Client: Which surface of the target, a prophage protein, does this 72-residue minibinder cover?

Target: MKEITINGKATPIHFGMKAIAEFTKRQESDFAGNITTTAAVGSIDSIVALTAVGLNEGARRSGSECRYTEDDVWDIFDNEPHLVLEITQLFVDSIAPLTDKLGGMVKNGRAAARKR

Starting binder: SDEVEREVREIMRRYPPRRVIPILAELIINGALLGLPIYDDLREVIRTKSPDAIFRLMVRILRFFRRVSRAR

The two are predicted to dock like this:
């Protein structure tokens, strides 16, 4: 079980398919074309939603009754902004086995596909 | 010729890292979901907190998205 330290407390976190689904649901279809607008308004809504799912999945899988709202995550990020990239790192680490399997399936299907 | 580099430079010139970091995180997550190998680059950004490392990673991910996109 992965953990993230929030306000000095090691806190369980789990990023699986549920977190991916929640993040994907909130994505704009032309995010790459909106990068200048996104910078101007500073939106992080998808990352907040992803984090709330991750923390709740960590709590559920560790038997904790603790539950997190998206507002709790906004407060966490307001208090400890460095956690945005640390949570991102944990997410990337957590899905690496899945992306390796998907990459392997692409290689087998296309014969020459490699990691990017 | 490099519109992506100019775009990212302008964003990073105009805004402090704390405004840019959420955009970078969103780019990283999307890139990882599409299989772009960004793990080592992300570790470097976290370790160094270097604007150059942030710039290079944003440009790399955004170039990747524009290559896989057909008409944007």
């Amino acid at each position: 079980m992965k953990e993230i330290t929030i306000n000095g407390k090691a806190t369980p976190i789990h990023f699986g398919m549920k977190a991916i689904a929640e993040f994907t649901k909130r994505q704009e279809s032309d995010f790459a074309g909106n990068i200048t607008t996104t910078a101007a308004v500073g939106s992080i809504d998808s990352i907040v939603a992803l984090t709330a799912v991750g923390l709740n999945e960590g709590a559920r899988r560790s038997g904790s009754e603790c539950r997190y709202t998206e507002d709790d995550v906004w407060d966490i990020f307001d208090n400890e902004p460095h956690l945005v990239l640390e949570i991102t790192q944990l997410f990337v680490d957590s899905i690496a086995p899945l992306t390796d399997k998907l990459g392997g399936m692409v290689k087998n299907g296309r014969a020459a596909a490699r990691k990017r | 010729s490099d519109e992506v580099e100019r775009e990212v430079r302008e964003i990073m010139r105009r805004y402090p890292p704390r405004r840019v970091i959420p955009i970078l995180a969103e780019l990283i997550i999307n890139g990882a979901l599409l299989g772009l190998p960004i793990y080592d680059d992300l570790r470097e950004v976290i370790r160094t907190k270097s604007p150059d490392a942030i710039f290079r990673l944003m440009v790399r991910i955004l170039r990747f998205f524009r290559r896989v996109s057909r008409a944007r």

Consultant: A mostly helical, hydrophobic face including target F23, L85, T88, F91 and V92, plus the loop around target F31. Binder helix 2 supplies most contacts, with helices 3 and 4 alongside. All structures and binding effects here are computed, not measured. Each trial is compared with the baseline, the best design so far.

Client: Binder R72, the last residue, has no steady target contact. Does R to Y at position 72 weaken binding?

Consultant: Yes, it is predicted weaker, with no reliable placement on the target. The contacts don't explain why.

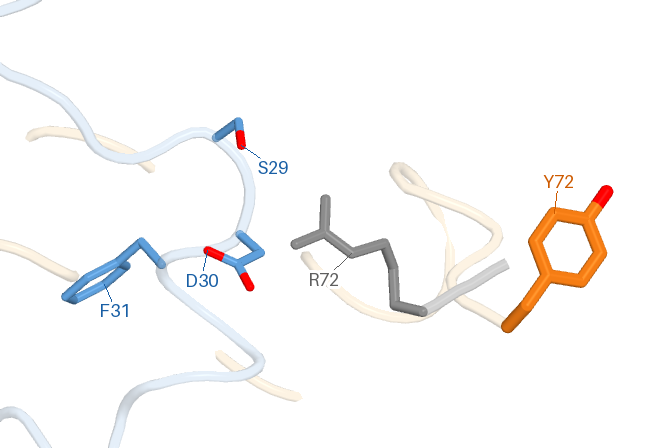
R to Y at position 72, overlaid on the baseline pose, with the old side chain gray, the new orange, and target S29, D30 and F31 blue. These views use one predicted model apiece and draw its polar contacts as dashes; a bond that most other predictions lack is treated as absent in the text.

Client: In helix 2, binder A25 rests against target I47 and T88. Is A to Y at position 25 a predicted improvement?

Consultant: No, a large step backward. No convincing complex emerges, probably because the ring cannot fit where a methyl group sits.

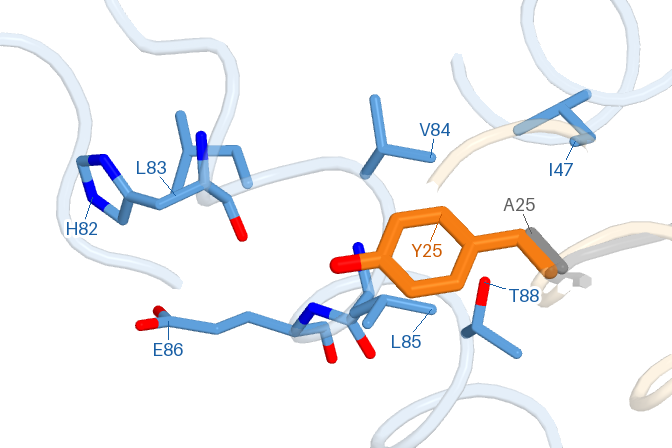
A to Y at position 25, overlaid on the baseline pose near target I47, L85 and T88.

Client: Binder I28 touches target T88. How would you classify I to L at position 28?

Consultant: Predicted binding is greatly decreased, and the pose is uncertain. These side chains are the same size, so branching likely matters.

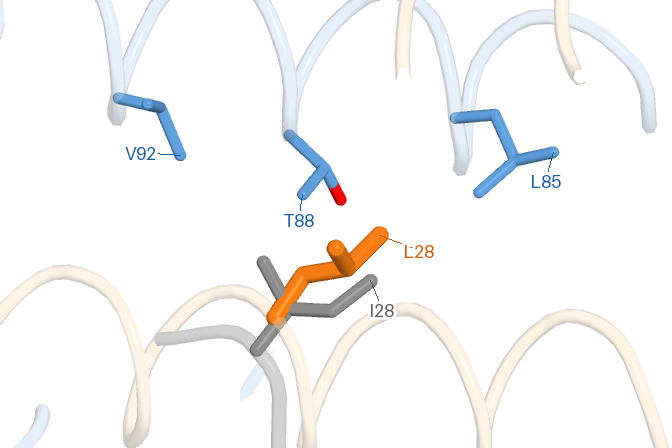
I to L at position 28, with target L85, T88 and V92.

Client: Binder E26 contacts target F23 and F31 and hydrogen-bonds to Q27. Does E to S at position 26 weaken binding?

Consultant: No, predicted binding is about unchanged. The binder shifts, and serine only grazes target Q27, A40, S43 and I47. Glutamate seems dispensable, though the baseline keeps it.

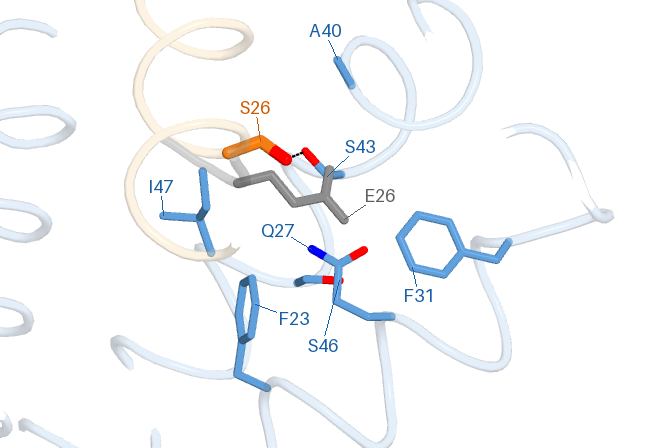
E to S at position 26, with target F23, Q27 and S43.

Client: Binder P22, in helix 2, lies against target I44. Is P to R at position 22 an improvement?

Consultant: Yes, a large predicted improvement, and it becomes the baseline. Arginine reaches target W74, the pose shifts, and binder R18 gains a salt bridge to target D78. Longer reach may help, as may replacing proline, which lacks a backbone hydrogen-bond donor.

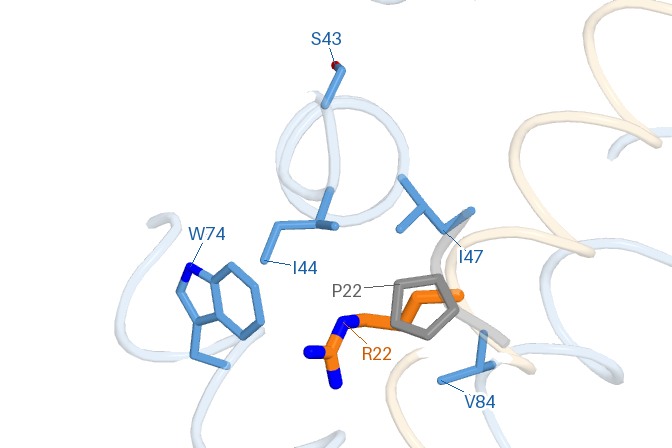
P to R at position 22, with target I44 and W74.

Client: Binder R19 now has no steady partner. How would you classify R to I at position 19?

Consultant: Predicted binding is decreased. Isoleucine just brushes target I44, while binder R18 loses its bonds to target D78, which may be the cost.

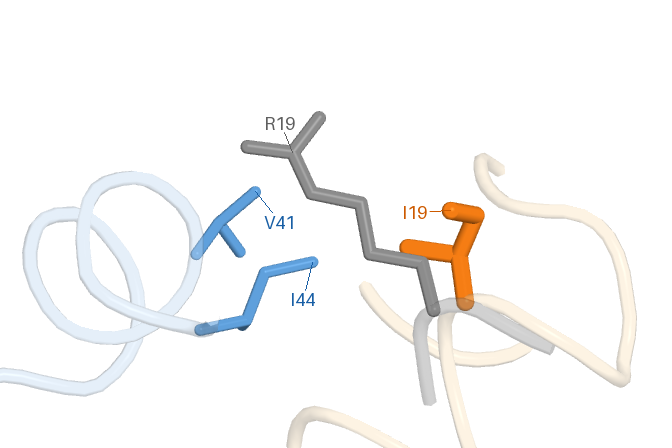
R to I at position 19, with target V41 and I44.

Client: In helix 3, binder I46 meets target L85 and Q89. Does I to L at position 46 weaken binding?

Consultant: Yes, it is predicted far weaker. Leucine keeps both partners, but binder I29 loses target L50, and binder N30 its hydrogen bond to target Q27. The altered shape may unsettle helix 2.

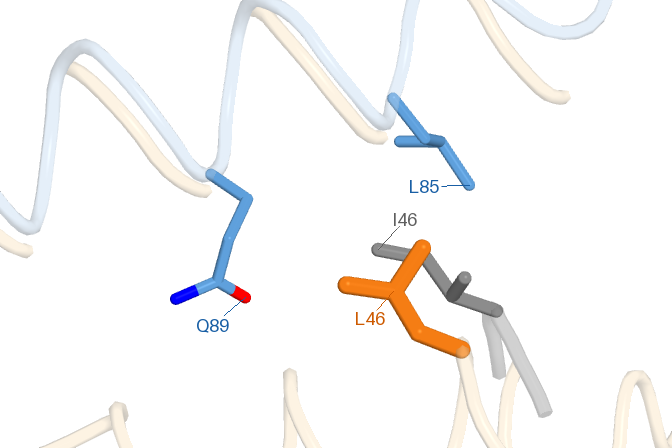
I to L at position 46, with target L85 and Q89.

Client: Binder L34 grazes target I35, and binder Y39 covers target Q89, V92 and D93. Do L to E at position 34 and Y to L at position 39 together improve on the baseline?

Consultant: Yes, a predicted improvement, and both carry forward. The glutamate lightly touches target K107 and R110, the leucine retains target V92 and D93, and binder R43 gains a salt bridge to that aspartate. Better charge pairing is plausible, but neither mutation can be credited alone.

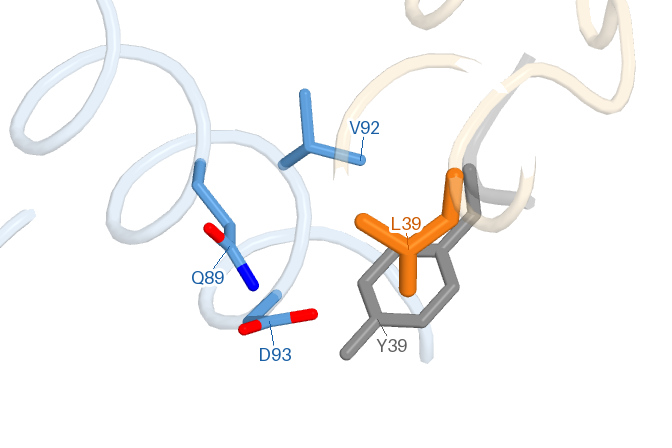
Y to L at position 39, with target Q89, V92 and D93.

Client: Binder E26 now touches target I44 and hydrogen-bonds to target Q27 and the backbone of S46 and I47. How would you classify E to K at position 26?

Consultant: Essentially unchanged in the prediction, so the baseline stands. Lysine hydrogen-bonds to the backbone of target S43. Tolerating this reversal suggests the sign of the charge matters little.

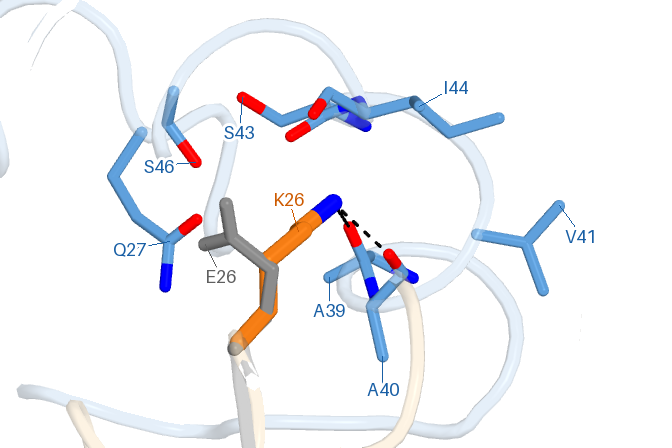
E to K at position 26, with target Q27, S43 and S46.

Client: Binder L24 touches target L85, and binder I29 nestles among target F23, L50, T88 and F91. Do L to F at position 24 and I to V at position 29 weaken binding?

Consultant: Yes, the pair is predicted far weaker, without a dependable pose. The ring might crowd its neighbors, or valine might leave a cavity.

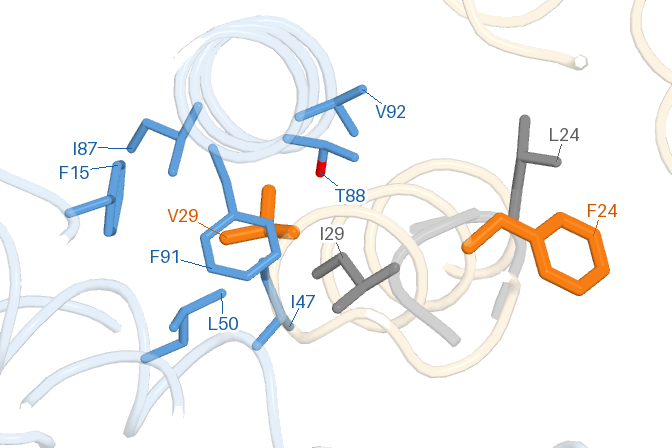
L to F at position 24 and I to V at position 29, overlaid on the baseline pose near target L50, T88 and F91.

Client: Back to binder I46, against target L85 and Q89. Is I to K at position 46 a predicted improvement?

Consultant: No, roughly equal, so isoleucine stays. Lysine keeps both contacts, adding a salt bridge to target E86 and a hydrogen bond to target Q89. Its flexible chain may adapt where leucine's fork cannot.

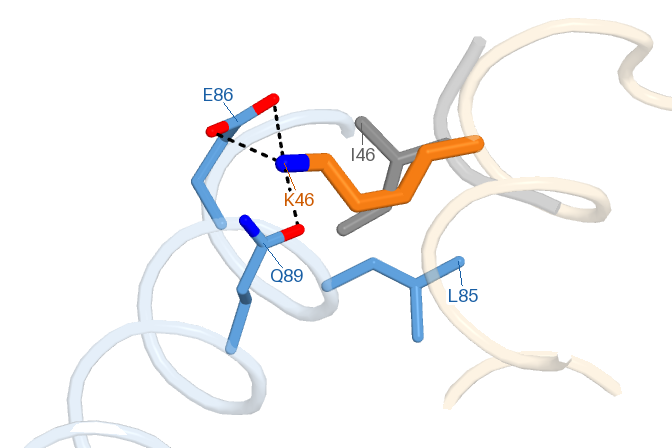
I to K at position 46, with target L85, E86 and Q89.

Client: Binder R43, in helix 3, forms a salt bridge with target D93. How would you classify R to A at position 43?

Consultant: Predicted binding is sharply decreased, with no trustworthy complex. Alanine cannot pair with aspartate, so that bridge is probably an important anchor.

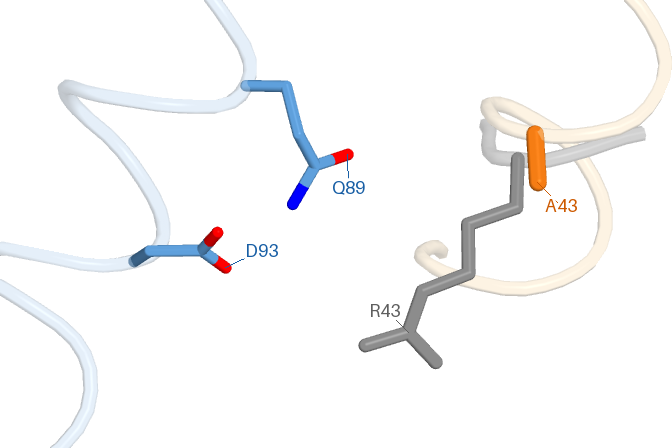
R to A at position 43, with target Q89 and D93.

Client: Binder G35 sits in a loop without steady target contact. Does G to L at position 35 weaken binding?

Consultant: Yes, it is predicted far weaker, and its placement is unclear. The turn may need backbone angles that glycine adopts more easily.

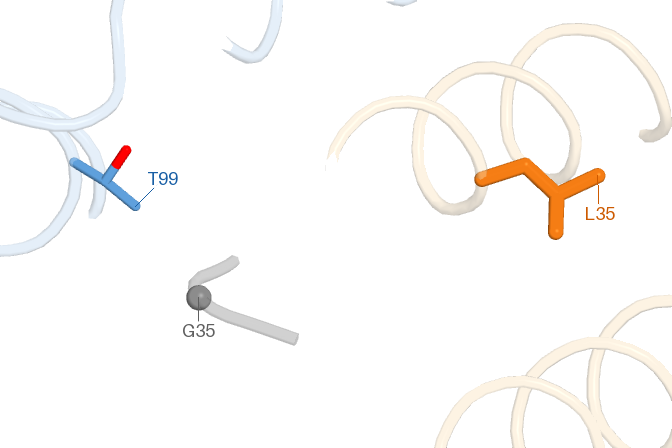
G to L at position 35, overlaid on the baseline pose near target T99.

Client: Binder E26 bonds to target Q27, S46 and I47, while binder I29 contacts the patch around target F23 and F91. Are E to Q at position 26 and I to L at position 29 an improvement together?

Consultant: No, a large predicted step backward, leaving the pose unresolved. Since position 26 tolerates serine and lysine, I suspect position 29, though no trial isolates it.

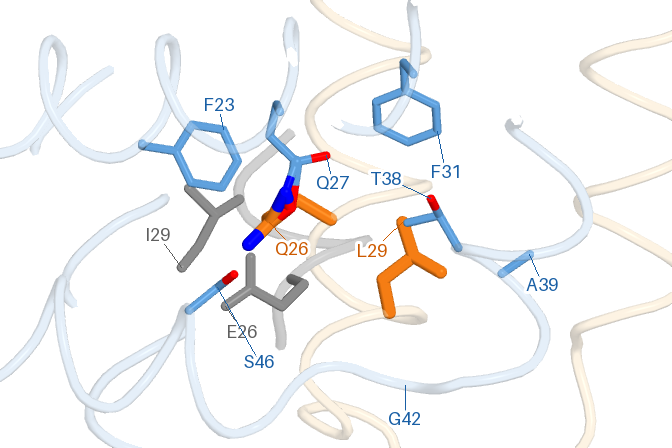
E to Q at position 26 and I to L at position 29, with target F23, Q27 and S46.

Client: Binder A25 now skims target I47, V84, L85 and T88, and binder F65, in helix 4, leans on target I35. How would you classify A to E at position 25 with F to S at position 65?

Consultant: Predicted binding is greatly decreased, with no settled arrangement. Burying a charge, losing an aromatic contact, or both could be responsible.

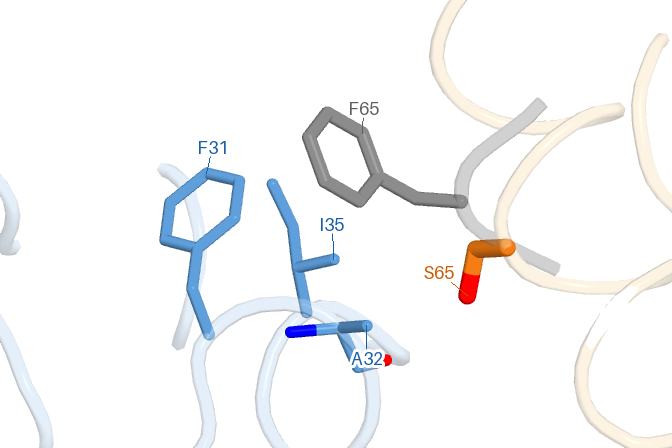
F to S at position 65, overlaid on the baseline pose near target F31, A32 and I35.

Client: Binder R66 lies against target T36. Does R to H at position 66 weaken binding?

Consultant: Yes, it is predicted far weaker. Histidine scarcely reaches target I35, and the binder shifts, losing hydrogen bonds to the backbone of target D78 and S46. Arginine's length may brace this edge.

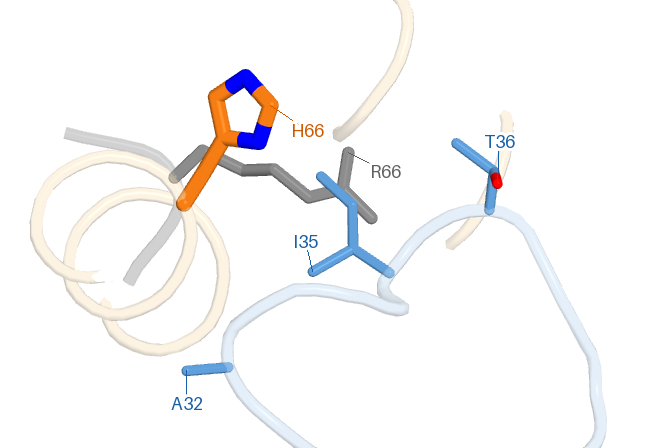
R to H at position 66, with target A32, I35 and T36.

Client: Binder E26 still touches target I44 and bonds to target Q27, S46 and I47. Is E to V at position 26 an improvement?

Consultant: Yes, a predicted improvement, and it joins the baseline. Valine sits against target A40 and S43, while binder Y15 gains target V41 and binder R19 gains target I44. A compact nonpolar group seems to suit this spot better than glutamate, serine or lysine.

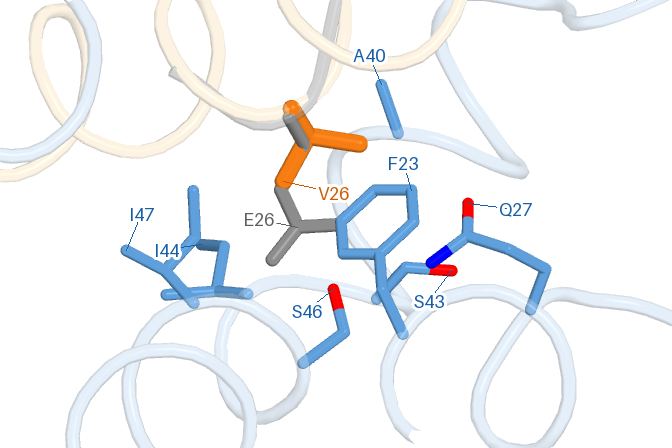
E to V at position 26, with target Q27, A40 and S43.

Client: Which design ranks best overall?

Consultant: This one: SDEVEREVREIMRRYPPRRVIRILAVLIINGALEGLPILDDLREVIRTKSPDAIFRLMVRILRFFRRVSRAR

It carries R22, V26, E34 and L39, and is predicted to bind far better than the start, with a confidently modelled interface.

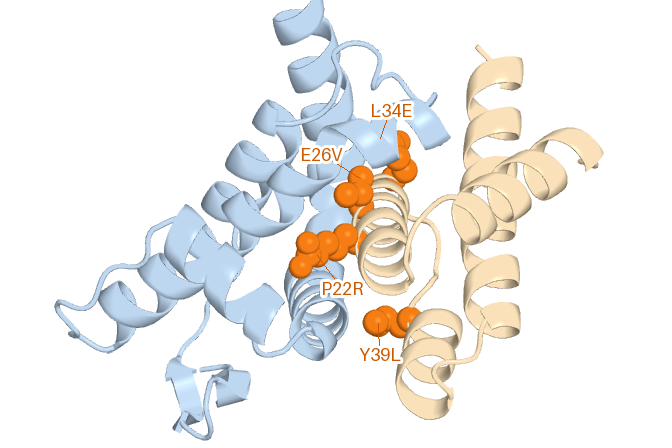
The final complex, target pale blue and binder pale orange, with side chains that differ from the start as orange spheres.

Client: So what does this target want from a binder?

Consultant: The predictions favor a hydrophobic face on helix 2, with binder I28, I29, A32 and L33 covering target F23, T88, F91, V92 and I95. They also favor a small residue at binder position 25, valine at 26 and glycine at 35.

At the edges, they favor arginines at binder positions 22 and 43, paired in the final model with target D78 and D93, and binder E34 together with L39. Binder position 46 accepts isoleucine or lysine, while binder F65 and R66 are best retained on helix 4.

They argue against bulk at position 25, against losing the arginines at 19, 43, 66 or 72, and against assuming that leucine can stand in for isoleucine.